User: The target is the DUF302 domain-containing protein from Crenothrix polyspora.

Target sequence: MLKFRCFPAVSLILLAATTSVSATTLMRKSTVPGFVMQEFSLYTTCTLDDKGIVTTTNQLNGLISSKAASVHVSVESLKDAITEAALGIIKKPALQIADMPVTTYVAYQKLDDVRLKRVFLYEDNGNQDNSTYNESSKALMLRNFMDALCK

Starting minibinder: QTRSFTKGRMRVTLDGNTLRIVIDGVTYTLTGKNPSRARRLRRIFRYLRRIFENSDSEAARDAVEEVLEALSQGAGQPDVLAEIDEALEALE

A model of the two together, with the target as the first chain:
Amino acid sequence: MLKFRCFPAVSLILLAATTSVSATTLMRKSTVPGFVMQEFSLYTTCTLDDKGIVTTTNQLNGLISSKAASVHVSVESLKDAITEAALGIIKKPALQIADMPVTTYVAYQKLDDVRLKRVFLYEDNGNQDNSTYNESSKALMLRNFMDALCK
Amino acid sequence: QTRSFTKGRMRVTLDGNTLRIVIDGVTYTLTGKNPSRARRLRRIFRYLRRIFENSDSEAARDAVEEVLEALSQGAGQPDVLAEIDEALEALE
């Protein structure tokens, strides 16, 4: 097993590594608890990054646990859908009545090497009649896609 | 200090209060945020190390999958770490 490589183009290898090493979050689904006792206060997060890794994280009662696995997705197609969803108009409910757990879906559009634009997709408290949503059909598609990945 | 062991397509790592289990390319990471949770993760690490040292790959895989199932059941319940301790005691 060779542990060392000859690297006459070290600067080129390092440049490629720096441009491809950090993963960019594409989508996040999050649920925060409602009014419950601390021992039942469950925070969950599910993210998909641009390397095709889905990570689900739970935090409850002094334990943080996560599961990360690779999935087969077209990152390019997702980025195109996110770009279209970013143009969507956000519609809020007429009445906002809830102290229930809240689930929020967001996507991220990379603007440049350092900035991400948060693209709001959907948020509810388990009642779709009182939801906040992005009117783009791509936002609905992205939400459904996240639900399939975050099982 | 970081300790790890492997067998087949499995790797188990303990780094401080964090237990990491990789099995078939899937990574499970558990971090204990208080001393009680951290102690249980260290007990799980020692238990799995003993199994890996004294058993074939199939038995080691069964033990890892049993631990992961117990931890999955416990993610939403405050007393499941105690259930894991009981299960580990019974296996000794």
């Amino acid at each position: 097993m060779l542990k060392f490589r000859c690297f006459p183009a070290v600067s080129l290898i390092l440049l490629a590594a720096t441009t491809s090493v950090s993963a960019t979050t594409l989508m996040r689904k999050s649920t925060v608890p409602g009014f419950v006792m601390q021992e039942f206060s469950l925070y969950t997060t599910c993210t998909l990054d641009d390397k095709g890794i889905v990570t689900t994280t739970n935090q409850l009662n002094g334990l943080i646990s996560s599961k990360a696995a690779s999935v087969h997705v077209s990152v390019e197609s997702l980025k195109d859908a996110i770009t279209e969803a970013a143009l969507g108009i956000i519609k809020k409910p007429a009445l906002q009545i809830a102290d229930m757990p809240v689930t929020t879906y967001v996507a991220y559009q990379k603007l440049d090497d350092v900035r991400l634009k948060r693209v709001f997709l959907y948020e509810d408290n388990g009642n779709q009649d009182n939801s906040t949503y992005n009117e783009s059909s791509k936002a609905l598609m992205l939400r459904n896609f996240m639900d399939a990945l975050c099982k | 200090q970081t300790r790890s062991f492997t067998k087949g397509r499995m790797r188990v790592t303990l780094d401080g209060n964090t237990l990491r289990i990789v099995i078939d390319g899937v990574t499970y990471t558990l971090t204990g945020k208080n001393p009680s949770r951290a102690r249980r993760l260290r007990r799980i690490f020692r238990y799995l190390r003993r199994i890996f040292e004294n058993s074939d790959s199939e038995a080691a895989r069964d033990a890892v999958e049993e631990v992961l199932e117990a931890l999955s059941q416990g993610a939403g319940q405050p007393d499941v770490l105690a259930e894991i301790d009981e299960a580990l005691e019974a296996l000794e």

Every structure and change in binding here is predicted, and none is measured. What does the first step, G32A, do?

Expert: G32A is predicted to improve binding and is carried forward. In the binder's strand 4, both glycine and alanine only graze target G62 and L63, but binder L81 now rests against L63. Alanine is less flexible than glycine and may steady the end of the strand.

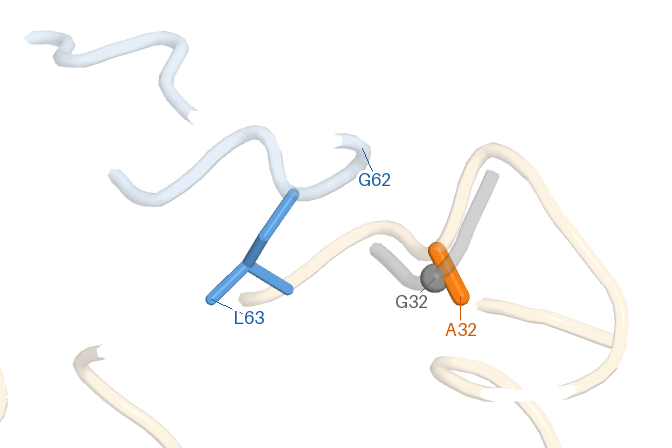
G32A beside target G62 and L63, with the old side chain gray, the new one orange and target residues blue. These views use one predicted model apiece and draw its polar contacts as dashes; the description keeps to bonds found in a majority of the models.

User: What about G25T/G76V?

Expert: The pair scores far below the best design so far and is dropped. Both glycines sit in binder loops, G25 brushing target A68 and A69 and G76 making no lasting contact. The variant cannot be placed reliably on the target. Branched side chains may strain these loops, though neither substitution can be blamed separately.

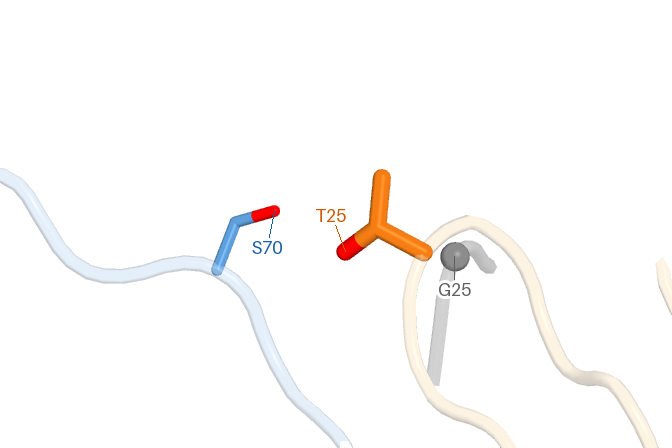
G25T with target S70.

User: How does N34K/V80I fare?

Expert: It leaves predicted binding about the same and is not kept. Binder loop residue N34 only skims target N61 and G62, whereas K34 hydrogen-bonds to N61 and lies against G62. In helix 3, V80 rests on target L63, which I80 hardly reaches. A gain and a loss may cancel.

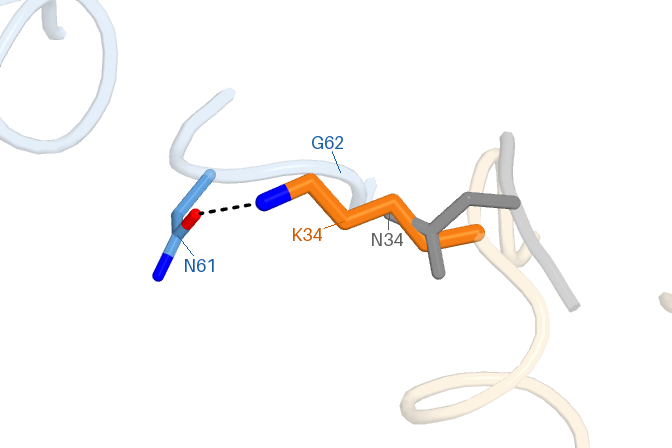
N34K with target N61 and G62.

User: And Q77N?

Expert: This variant is a far poorer predicted binder, so the G32A design stands. Q77, in a binder loop, lightly touches target L60, and with the shorter asparagine no dependable binding arrangement emerges. So faint a contact does not explain so large a drop.

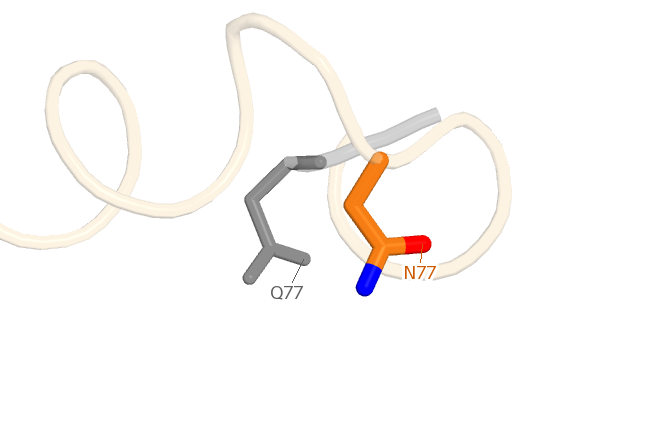
Q77N, with the variant laid onto the earlier design's pose.

User: What happens with T27E?

Expert: T27E is predicted to impair binding severely and is rejected. Either residue in strand 4 makes a backbone hydrogen bond with target A68. Binder L81 leaves target L63, while binder R37, L41 and Q77 gain contacts with target N61, L63 and L60, respectively. Those gains bring no overall benefit. Threonine favors a strand more than glutamate does, which may matter here, as may the added charge.

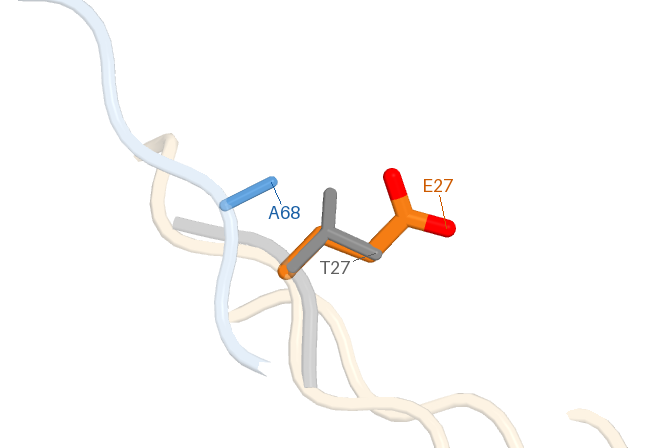
T27E with target A68.

User: What does V26L do?

Expert: It scores far below the best design so far, and valine stays. V26 in strand 4 nestles against target K67 and A69, but the leucine variant has no trustworthy placement. Leucine is also hydrophobic, so valine's compact shape and preference for strands are probably what count.

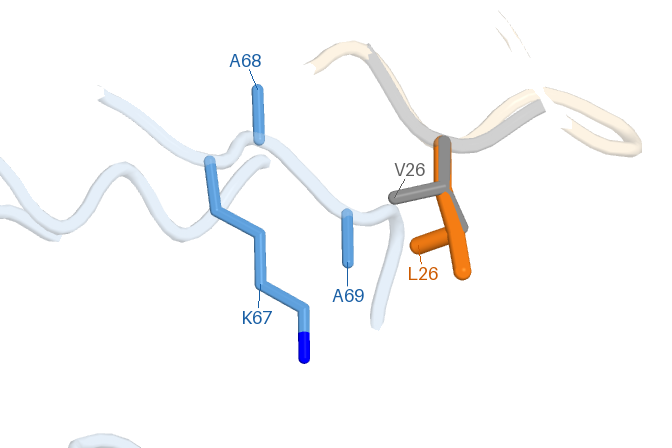
V26L with target K67, A68 and A69.

User: How about G76L?

Expert: G76L gives a poorer predicted binder and is set aside. Neither residue at this loop position holds a consistent target contact. The binder shifts, its R37 gaining a hydrogen bond to target N61 and its L41 replacing L81 against target L63. The loop may need a backbone shape that glycine adopts more easily.

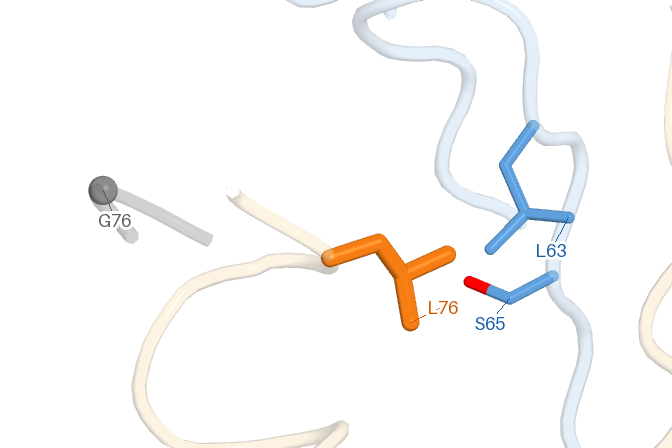
G76L with target L63 and S65, the old binder laid onto the new pose.

User: What comes of A75K/P78K?

Expert: Predicted binding is essentially unchanged, and the pair is not adopted. Binder A75, in the loop, grazes target L42 and N58, and P78, in helix 3, grazes target L60. Neither lysine keeps a regular contact. As the binder moves, its R37 gains a hydrogen bond to target N61 and its L81 loses target L63. The light contacts of A75 and P78 appear dispensable.

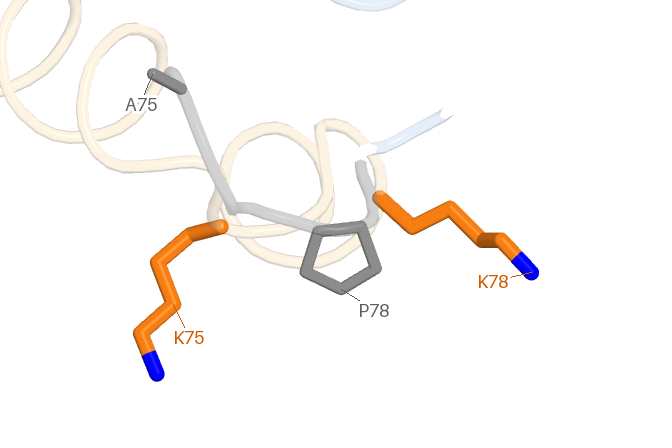
A75K/P78K, with the old binder laid onto the new pose.

User: And T31I/Q73E?

Expert: This step scores level with the best design so far, which stays. In strand 4, isoleucine preserves threonine's backbone hydrogen bond with target I64, and position 73 in helix 2 engages the target in neither form. Threonine and isoleucine both branch at the beta carbon, a shape that suits strands, so the hydroxyl seems unnecessary.

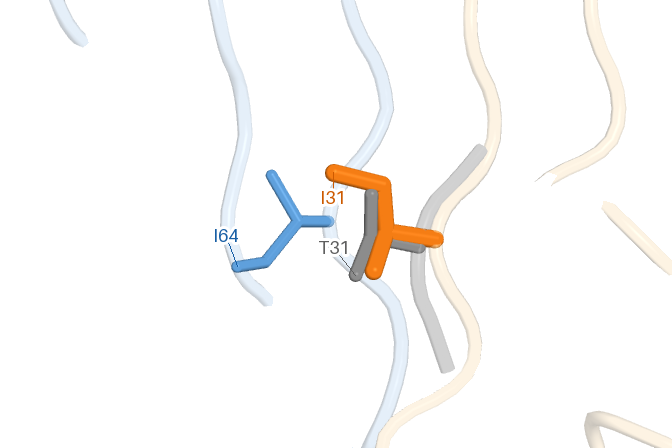
T31I with target I64.

User: What is the effect of R37L?

Expert: R37L makes a better predicted binder, and G32A/R37L becomes the best design so far. In helix 1, the arginine hydrogen-bonds to the backbone of target N61 and leans on G62. Leucine gives up that bond but lies against both G62 and L63. Covering the target's nonpolar L63 plausibly outweighs a polar bond from a long, flexible side chain.

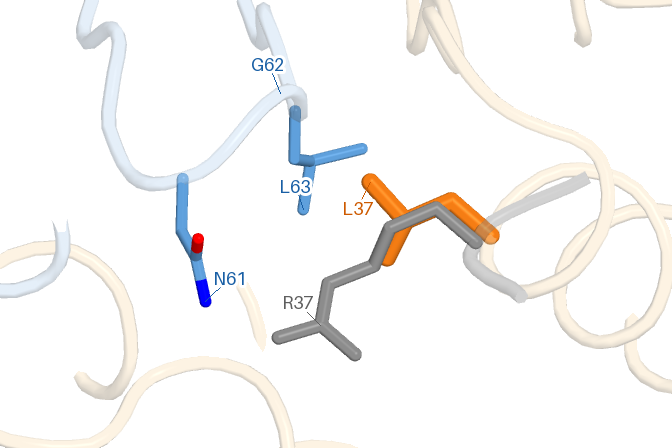
R37L with target N61, G62 and L63.

User: How does A75I compare?

Expert: It makes no real difference to predicted binding, so alanine remains. A75 scarcely reaches target N58, whereas isoleucine sits against N58 and S65, and binder P78 gains a backbone hydrogen bond to target N61. The contacts do not explain why this closer fit brings no gain.

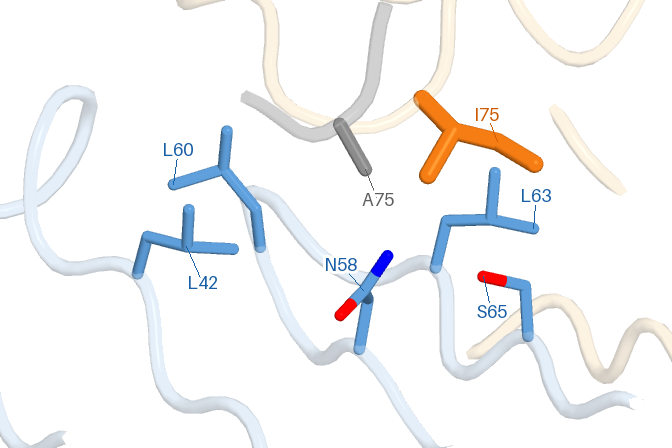
A75I with target L42, N58, L60, L63 and S65.

User: What about T29Q?

Expert: T29Q scores about the same and is not carried forward. Both residues in strand 4 form the backbone hydrogen bond with target S66. Since the main chain makes the contact, this position seems to allow some freedom in its side chain.

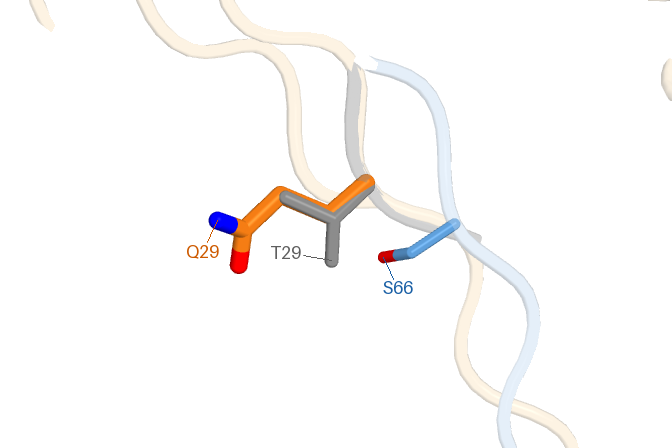
T29Q with target S66.

User: And T31S?

Expert: This substitution is predicted to impair binding, and threonine is retained. The backbone hydrogen bond with target I64 survives, so the contacts offer no explanation. Serine keeps the hydroxyl and loses the branch, while the isoleucine tolerated in T31I/Q73E does the reverse. That suggests beta branching is the useful feature.

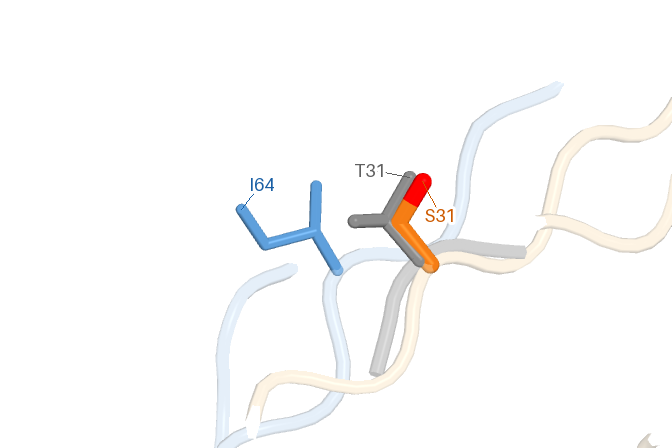
T31S with target I64.

User: What does G76W do?

Expert: It scores below the best design so far and is discarded. In this design binder G76 just brushes target L42, while tryptophan settles against target L60. As with leucine here, losing glycine's backbone freedom may cost more than a hydrophobic side chain can repay.

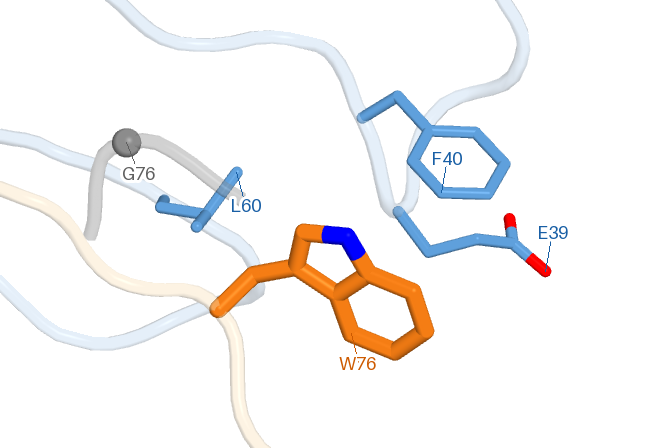
G76W with target E39, F40 and L60, the old binder laid onto the new pose.

User: How does T27E/D79L turn out?

Expert: The result is a poorer predicted binder, and neither substitution is kept. Binder position 27 retains its backbone bond with target A68, and position 79 in helix 3 has no persistent contact before or after. T27E is the likelier cause, given its effect alone.

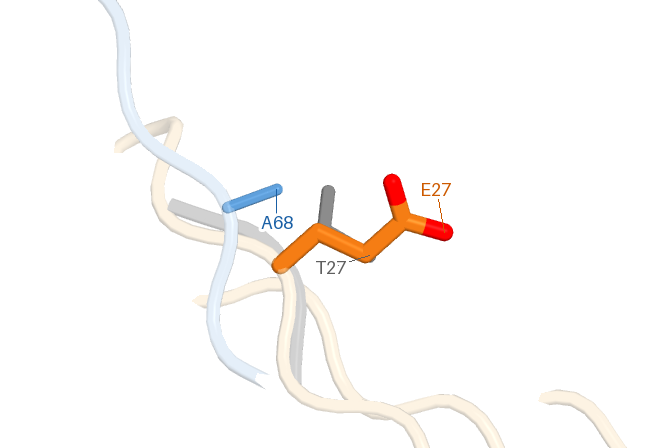
T27E with target A68.

User: What happens with V67L/Q77N?

Expert: Together they are predicted to improve binding, and both join the best design so far. Binder position 67, in helix 2, has no regular target contact as valine or leucine. Q77 has none in this design either, while N77 lightly meets target L60. Elsewhere, binder E69 now lies against target K67 and forms a salt bridge with it, binder L71 gains a backbone hydrogen bond to target S65, and binder V26 loses target A69.

Helix 2 may be seating more closely on the target. Q77N alone scores far lower in an earlier design, but both V67L and R37L are present now, so its effect may depend on context and neither new substitution can take sole credit.

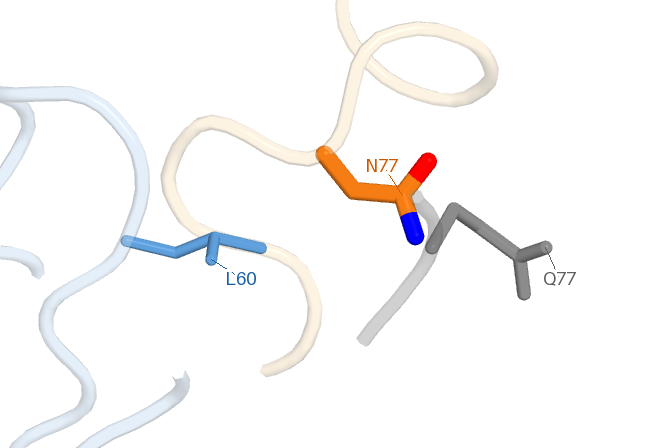
Q77N with target L60, the old binder laid onto the new pose.

User: And T27E/E83M?

Expert: This pair scores far below the best design so far and is dropped. E27 keeps the backbone bond with target A68, and position 83 in helix 3 makes no stable contact either way. However, binder L71 and S72 lose their backbone hydrogen bonds to target S65, and binder A75 comes off target N58. T27E is again the suspect, although E83M may contribute.

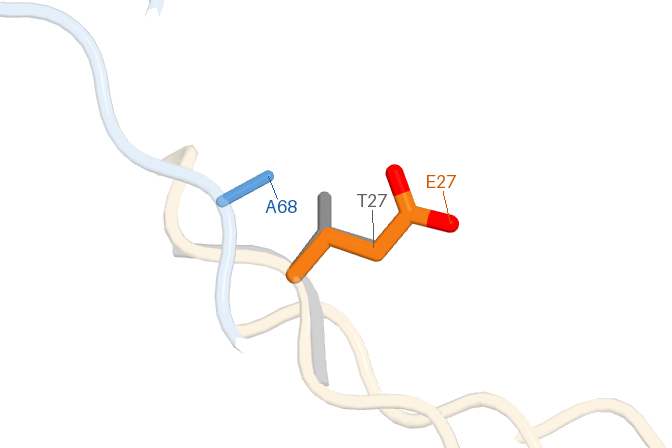
T27E with target A68.

User: Which design is best overall?

Expert: G32A/R37L/V67L/Q77N is a far better predicted binder than the starting design, and its interface is modelled with confidence.

Final sequence: QTRSFTKGRMRVTLDGNTLRIVIDGVTYTLTAKNPSLARRLRRIFRYLRRIFENSDSEAARDAVEELLEALSQGAGNPDVLAEIDEALEALE

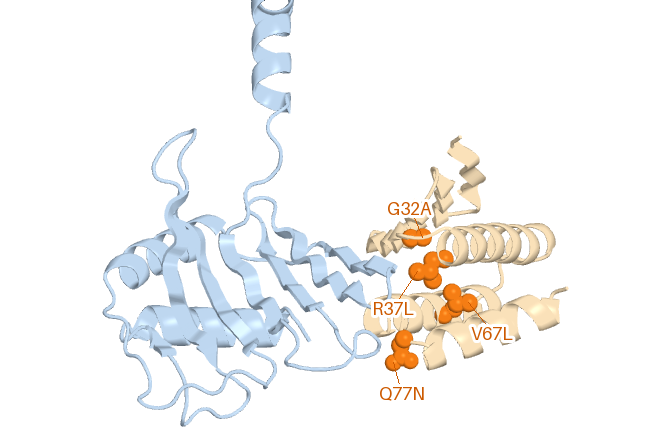
The final complex, with the target pale blue, the binder pale orange and side chains that differ from the start as orange spheres.

User: What does this target want from a binder?

Expert: The predictions favor a strand paired with the target's own, with binder T27, T29, T31 and K33 bonding backbone to backbone with target A68, S66, I64 and G62. Beta-branched side chains appear preferred at binder positions 26, 27 and 31, position 29 accepts glutamine, and alanine is favored over glycine at 32. Binder V26 and Y28 lie against target K67, and binder L30 against target S65.

Around that strand, they favor nonpolar leucine at binder position 37, covering target G62 and L63. With L67 and N77 together in the binder, its acidic E69 pairs with target K67 and its L71 and S72 make backbone hydrogen bonds to target S65. Binder position 76 is best left as glycine, whose backbone bonds to target L60 and N61.

In the binder, the predictions argue against leucine at 26, glutamate at 27, serine at 31 and bulky residues at 76. Extra contact alone, as with A75I or G76W, is no assurance of better predicted binding.